A tyrosine on one strand of the target, the PepSY domain-containing protein of Falseniella ignava, offers a nanobody both an aromatic ring and a backbone to hydrogen bond with. All structures and effects on binding described here come from computation, not experiment.

Target sequence: MTSFAEKYQIMPVAKAIARFQKLYPEAKLTKIQLEYEGPFLKYDLEGMDASTKYTIDLNAQTGETLKSSDRPLKEKEVARRDSYALNINNLLPLEEITQTALDAVPVDHPIQWELDRKRERTYWKVEVVNQQGGELYEAKVDAQEGTLLEMKLKH

Starting nanobody: QVQLQESGGGLEQAGDSLRLSCAASGLTYPVLAMGWFRQAPGKEREFVAYIFVLYGDTYYTNSVKGRFTISRDNAKNTVYLQMNSLKPEDTAVYYCARVVLRRKGGTPRLKIYWGQGTQVTVSS

Predicted structure:
Amino acid sequence: MTSFAEKYQIMPVAKAIARFQKLYPEAKLTKIQLEYEGPFLKYDLEGMDASTKYTIDLNAQTGETLKSSDRPLKEKEVARRDSYALNINNLLPLEEITQTALDAVPVDHPIQWELDRKRERTYWKVEVVNQQGGELYEAKVDAQEGTLLEMKLKH
Amino acid sequence: QVQLQESGGGLEQAGDSLRLSCAASGLTYPVLAMGWFRQAPGKEREFVAYIFVLYGDTYYTNSVKGRFTISRDNAKNTVYLQMNSLKPEDTAVYYCARVVLRRKGGTPRLKIYWGQGTQVTVSS
């Protein structure tokens, strides 16, 4: 059985986070996503400081910066900035999260991971496609505890 | 406009080999996977073989493992199915497929493009 890390050979999420924090030390991360961008996997990281939203895209296999940008915060974002901040403390390795998602569905091709937050819980949404490529499943896995929270078939 | 063109079907004897080809044009979204399905008379369309673009993983339905091989030529945007040791139960219309991943606003959506099909008939 091929593990996620062997199959895709990507840099760890922690390294992508560290890269973002080095570039934007005053910003709090508000989006962390790994996604298939054909033919490679891409990290998409966003964060906010007091006035500015920062975005960086990285090739997940090579570490190459594909895109970076910034813009002023919108008024709504200024008011709600702290509520968007992700809890990135003590995240489990993505390999463990991915295996939990793969164990919950009858398929084995993950194509997207998005770190998300709802109330006090931080979790990964993992999108997994079946072997025939016609069905997309979403698994929600607690990012610190590693427990399966939800699994559903998507359209 | 997306067009998938199968070729290579025909009438064969059991034990013979046949190679199917499927060329694609007009694809504008990233291709996630490509492959072959088949439909025998009176049966539902069934999965035959699939190849995923990232790292080239291949998958086969049990009845064709060891006999059929899927491959691709990226320069020609073409996927192949090498069909060895043909059996009468392989008789079907074979369809090629492309699964594309469309993202709008970060939300993934799958779309499958199908070819018109090519008849493979295997006599005993």

Numbering runs sequentially along each chain, not by an antibody scheme. That tyrosine is target Tyr36, and all three of the nanobody's CDR loops reach it. Each round makes replacements in the best nanobody so far, the parent, and is compared with it.

What does Leu32Val do in CDR1? It is predicted to be very damaging. The parent's leucine rests against target Tyr36, Ile111 and Val129, whereas the variant cannot be placed reliably on the target. Valine is shorter and branches next to the backbone, so it probably cannot fill this hydrophobic patch.

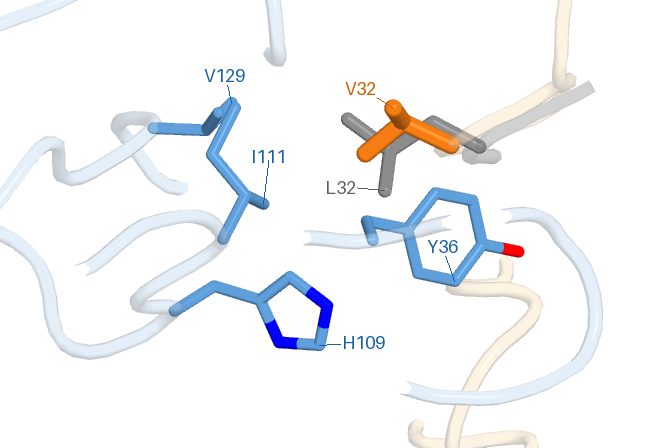
Leu32Val beside target Tyr36, Ile111 and Val129, with the old side chain gray, the new one orange and target residues blue. Dashes in these pictures mark polar contacts in a single prediction; the text goes by what most predictions agree on, which may be fewer bonds.

How does Leu32Tyr/Leu54Gln/Arg103Ile fare? Predicted affinity is far lower, and no dependable binding mode emerges. Besides altering Leu32, it makes a polar residue of CDR2 Leu54, which lies against target Tyr8, Tyr36 and Leu41. It also removes CDR3 Arg103, which forms a salt bridge with target Glu35 and hydrogen bonds with Gln112 and the Tyr36 backbone. Any of the three could be responsible.

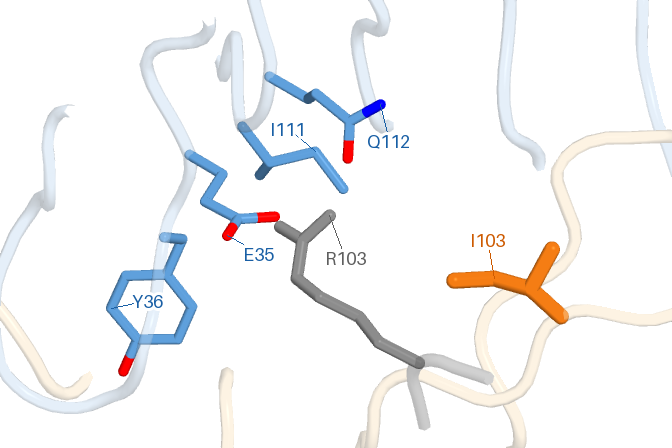
Arg103Ile near target Glu35, Tyr36 and Gln112, with the variant laid onto the parent's pose.

What follows from Leu32Phe/Tyr55Arg/Tyr59Lys? The variant is predicted to bind much more weakly, and its placement is uncertain. In the parent's CDR2, Tyr55 leans on target Lys7 and Tyr8, while Tyr59 hydrogen bonds with target Asp108 and His109. Losing both rings and putting a positive charge near target Lys7 may hurt, although the change at binder position 32 could suffice.

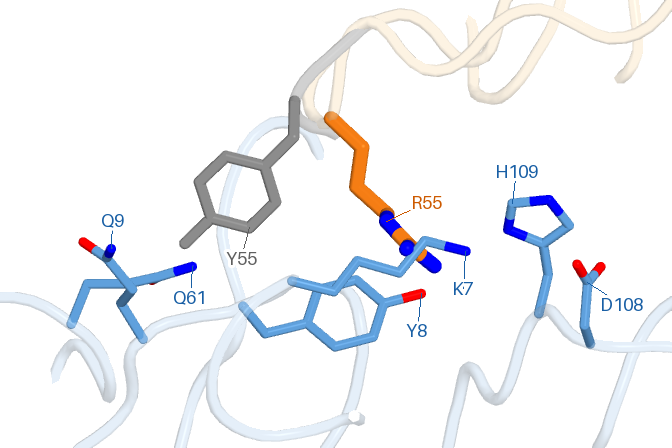
Tyr55Arg near target Lys7, Tyr8 and Gln61, with the variant superimposed on the parent's pose.

What happens when CDR2 receives Phe52Ser/Tyr55Asp/Asp57Tyr? The combination is predicted to be severely damaging and gives no trustworthy complex. The parent's Phe52 covers target His109, Val129 and Gln131, which serine is probably too small to do. The Tyr55 ring goes as well, along with the salt bridge from binder Asp57 to target Lys7.

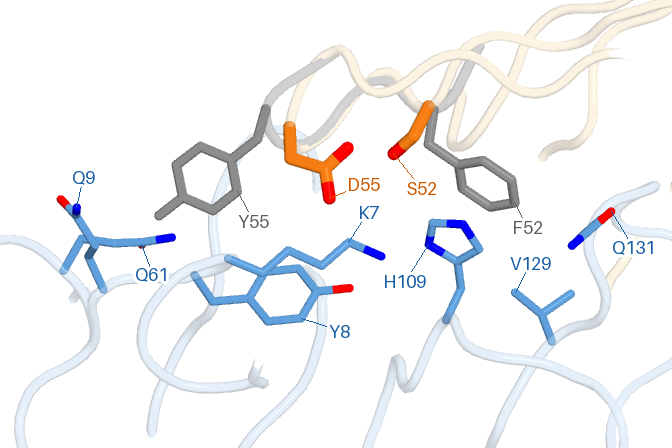
Tyr55Asp and Phe52Ser overlaid on the parent's pose, with target Lys7, Tyr8, His109, Val129 and Gln131.

What is the effect of Ile112Tyr in CDR3? Predicted affinity is lower. The isoleucine only grazes target Gly133 and Gly134, yet the tyrosine variant has no reliable orientation on the target. So slight a contact does not explain the loss, though a large ring might disturb the loop's shape.

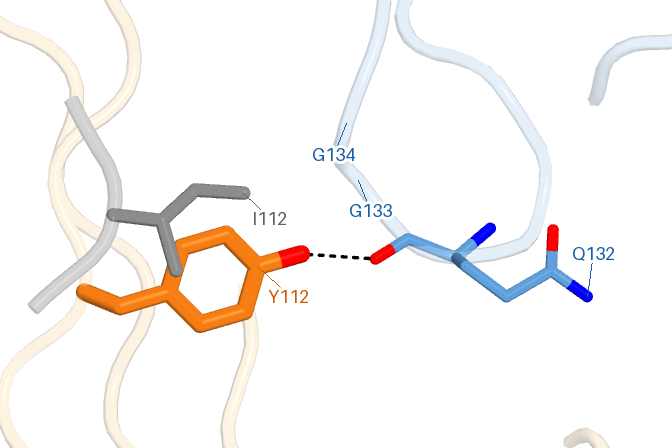
Ile112Tyr beside target Gln132, Gly133 and Gly134.

And Gly106Gln, in the same loop? It is predicted to be tolerated, with affinity about unchanged. Neither residue keeps a lasting contact with the target, which may be why glutamine fits. Elsewhere, binder Pro30 meets target Tyr36, binder Arg103 pairs with target Glu127 and binder Pro108 meets target Lys154, without a net gain. The starting nanobody remains the parent.

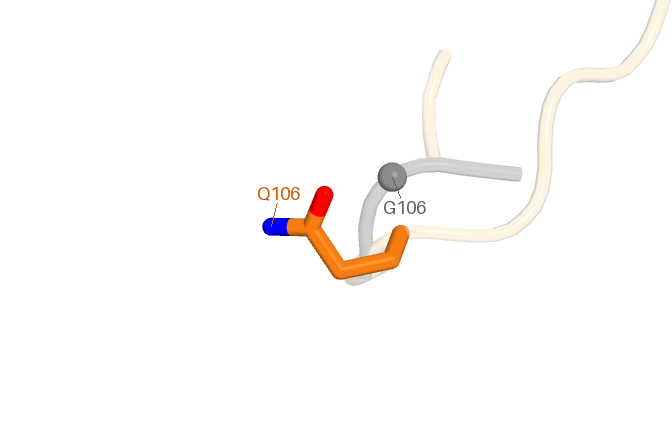
Gly106Gln, with the old binder laid onto the new pose and no target residue close enough to draw.

Where does Val53Phe/Leu101Trp lead? This variant is predicted to bind more weakly, and its position on the target is unresolved. In the parent, CDR2 Val53 brushes target Tyr36, and CDR3 Leu101 sits against target Tyr36 and Ile111. Two larger rings around one tyrosine may crowd it, but their effects cannot be separated.

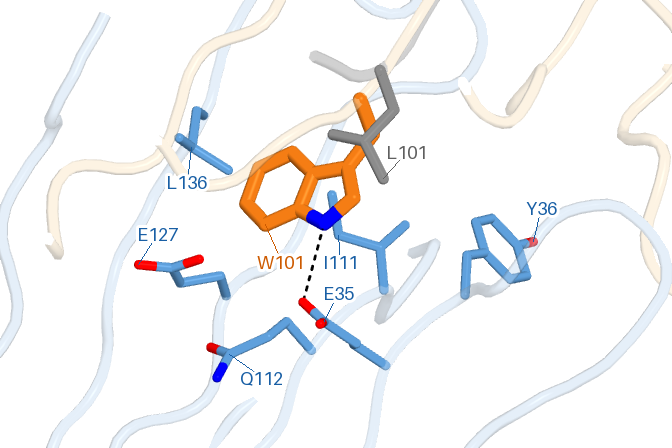
Leu101Trp among target Glu35, Tyr36, Ile111 and Gln112.

What comes of Phe52Trp/Arg109Ser/Leu110Thr? The set is predicted to be advantageous and becomes the parent. Binder Trp52 keeps the phenylalanine's contacts with target His109 and Val129, though not Gln131. In CDR3, Thr110 trades the leucine's contact with target Val129 for a hydrogen bond to the target Gly133 backbone, while position 109 stays peripheral. Binder Pro30 also settles against target Tyr36 and Glu37. The broader ring and the new hydrogen bond are both plausible contributors.

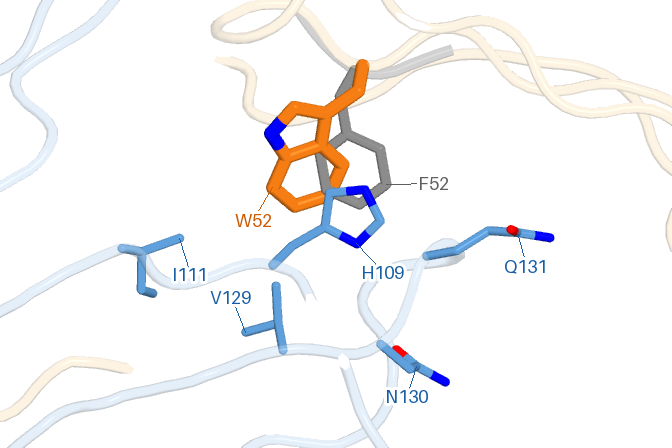
Phe52Trp beside target His109, Val129 and Gln131.

How does Trp52Phe/Tyr55Phe compare? Predicted affinity is lower. Binder Phe52 touches target His109 and Gln131 but gives up Val129, which binder Leu32 picks up. Binder Phe55 keeps target Tyr8 and adds Lys7, while binder Pro30 loses target Glu37. The smaller ring at 52 or the missing hydroxyl at 55 could be the cause, so tryptophan's advantage is only suggested.

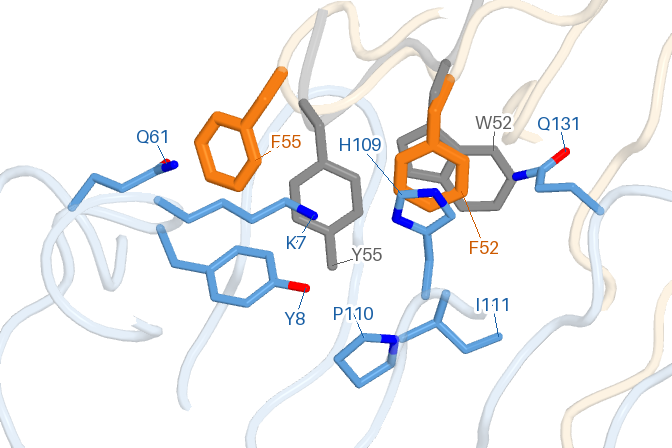
Trp52Phe and Tyr55Phe with target Lys7, Tyr8, His109 and Gln131.

What does Thr107Ser do in CDR3? The variant is predicted to bind more tightly and is carried forward. Threonine hardly reaches target Lys154, whereas serine hydrogen bonds with it, although binder Leu101 loses contact with target Ile111. Dropping the methyl group may let the hydroxyl turn toward the lysine.

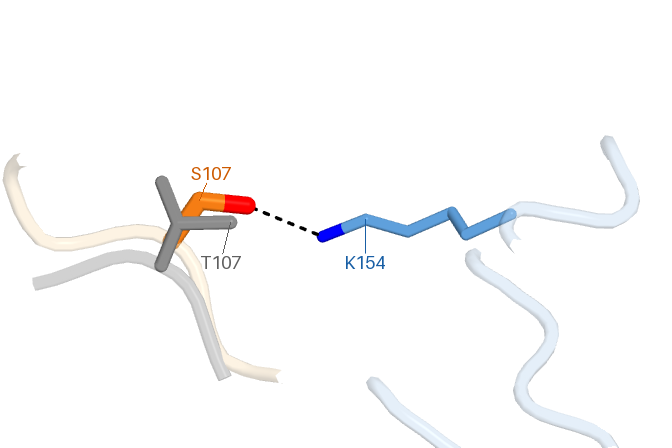
Thr107Ser beside target Lys154.

What is the result of Tyr50Ile/Leu101Ile? Predicted affinity is higher, making this the new parent. In CDR2, Ile50 still touches target Gln132 but loses the tyrosine's hydrogen bond to that backbone and its contact with Gln131. Binder Ile101 faces target Ile111 where leucine faced Tyr36. Binder Thr110 gains target Val129, and framework Phe37 leaves target Gln132. A closer hydrophobic fit may outweigh the losses, but the contacts give no clear explanation.

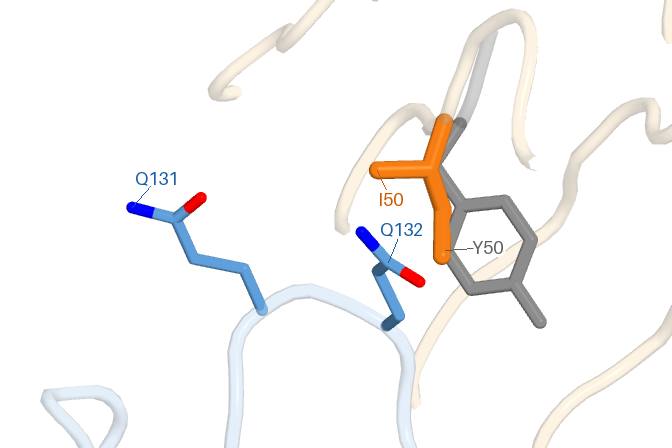
Tyr50Ile beside target Gln131 and Gln132.

How does the nanobody respond to Ile50His/Tyr55Glu/Thr110Tyr? It is predicted to bind far more weakly, with no credible arrangement on the target. In the parent, Tyr55 now hydrogen bonds with target Gln61 and the Tyr8 backbone, Thr110 bonds to the target Gly133 backbone, and Ile50 touches target Gln132. Glutamate lacks the ring and reach of tyrosine, and a ring at binder position 110 may be too bulky.

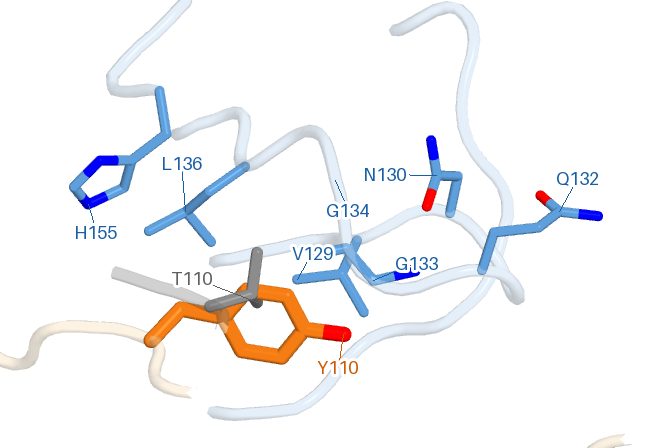
Thr110Tyr near target Val129, Gly133, Gly134 and Leu136.

What about Trp52Phe/Val99Ser/Ile112Asn? These replacements are predicted to be strongly damaging. Binder Phe52 loses target Val129 and the hydrogen bond that the parent's tryptophan now makes to the target Gln131 backbone, since phenylalanine has no ring NH. In CDR3, Ser99 and Asn112 fall out of contact with the target loop around Gly133. Hydrogen bonds from binder Tyr59 and Thr110 also vanish, and new ones from binder Asp57 and Gly106 apparently do not compensate.

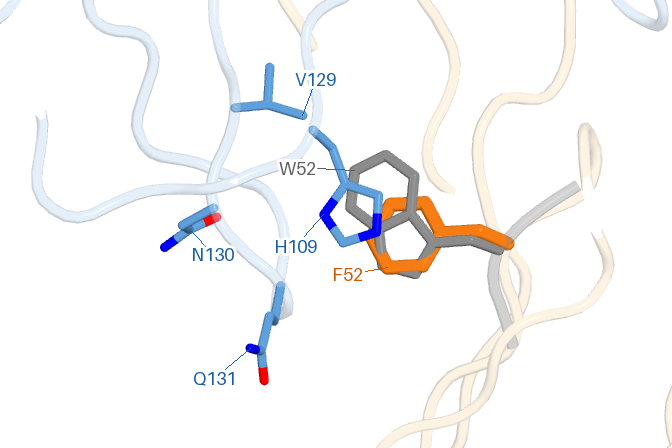
Trp52Phe beside target His109, Val129 and Gln131.

What does Trp52His/Ile101Trp/Thr110Val bring? Predicted affinity is lower. Binder Trp101 spreads from target Ile111 onto Glu35, Tyr36, Gln112, Glu127 and Leu136 and hydrogen bonds with Glu35, while binder Arg103 lies less closely against that glutamate. Binder His52 keeps the bond to the target Gln131 backbone but no longer covers Val129. Binder Val110, lacking a hydroxyl, loses the bond to target Gly133. A wider footprint at one position does not guarantee a better design.

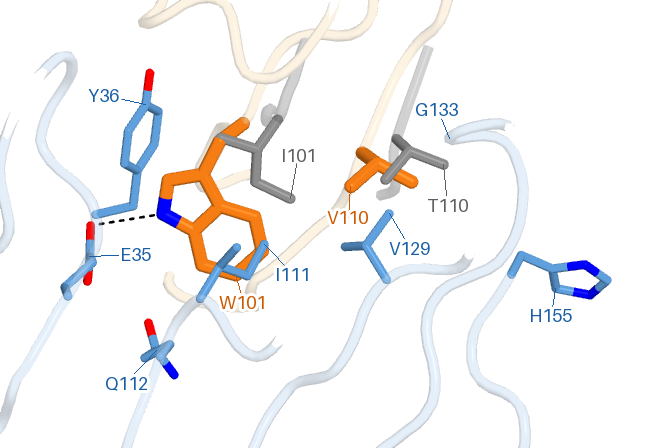
Ile101Trp and Thr110Val with target Glu35, Tyr36, Ile111, Val129 and Gly133.

How does Val53Ala/Tyr55Phe/Ile112Phe turn out? The variant is predicted to bind much more weakly. Binder Ala53 cannot reach target Pro39 as valine does. Binder Phe55 stays on target Lys7 and Tyr8 but loses the tyrosine's hydrogen bonds, while binder Phe112 gains closer contact with target Gly133 and Gly134. Binder Pro30 and Val31 let go of target Tyr36, and binder Ile101 leaves target Ile111, suggesting that the disturbance spreads across the interface.

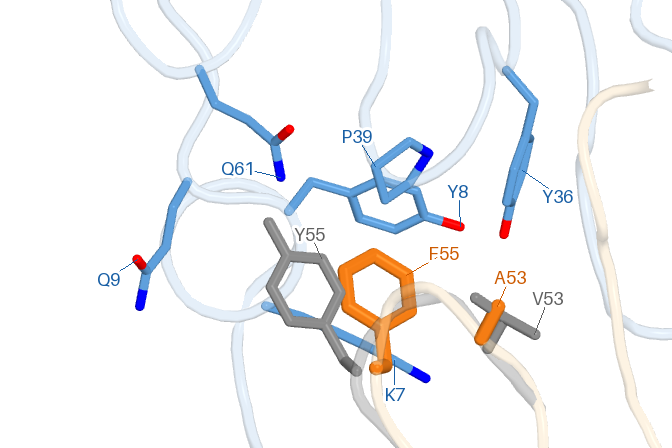
Tyr55Phe and Val53Ala with target Lys7, Tyr8, Pro39 and Gln61.

What happens with Tyr55Glu/Arg103Asp? Predicted affinity is far lower. Binder Glu55 hydrogen bonds with target Tyr36 and His109 in place of Gln61 and the Tyr8 backbone. Binder Asp103 makes no lasting contact, forfeiting the arginine's salt bridges with target Glu35 and Glu127 and its hydrogen bond with Gln112. Those glutamates probably repel aspartate, although the two replacements are not tested apart. Binder Pro30 and Val31 again lose target Tyr36.

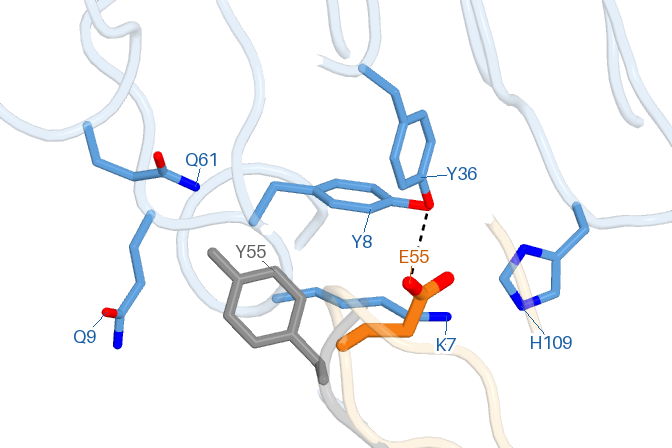
Tyr55Glu among target Lys7, Tyr8, Tyr36, Gln61 and His109.

The best design therefore carries Tyr50Ile/Phe52Trp/Leu101Ile/Thr107Ser/Arg109Ser/Leu110Thr. It is predicted to bind far more tightly than the starting nanobody, through a confidently modelled interface.

Best nanobody: QVQLQESGGGLEQAGDSLRLSCAASGLTYPVLAMGWFRQAPGKEREFVAIIWVLYGDTYYTNSVKGRFTISRDNAKNTVYLQMNSLKPEDTAVYYCARVVIRRKGGSPSTKIYWGQGTQVTVSS

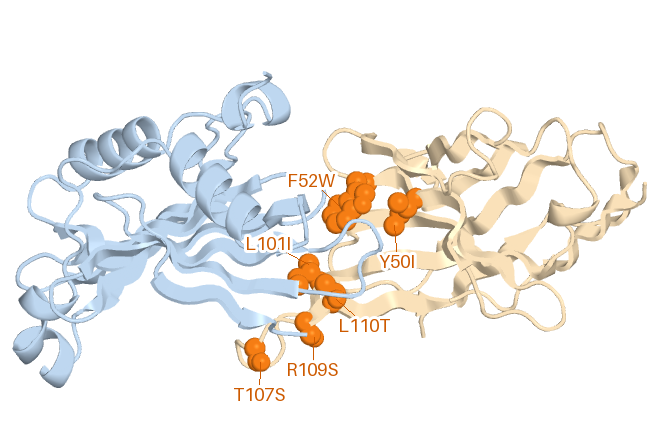
The final complex, with the target pale blue, the binder pale orange and side chains that differ from the start as orange spheres.

For this target, the predictions favor aliphatic side chains around its Tyr36 and Ile111: binder Leu32, Leu54 and Ile101, supported by Pro30 and the backbone of Val31. They favor binder Trp52 across target His109, Val129 and Gln131, and binder Tyr55, with its ring and hydroxyl, at target Lys7, Tyr8 and Gln61. Binder Tyr59 adds a hydrogen bond to target His109. Charges are complementary, with binder Arg103 facing target Glu35 and Glu127, and binder Asp57 facing target Lys7.

In CDR3, the predictions favor small hydroxyl-bearing residues: Thr110 for the target Gly133 backbone, and Ser107, although its bond to target Lys154 is not a steady feature of the final model. They disfavor valine at binder position 32 and tyrosine at 112, each tested alone. With less certainty, because the replacements come in groups, they also argue against smaller residues at binder position 52, losing Tyr55 or Arg103, and tryptophan at 101.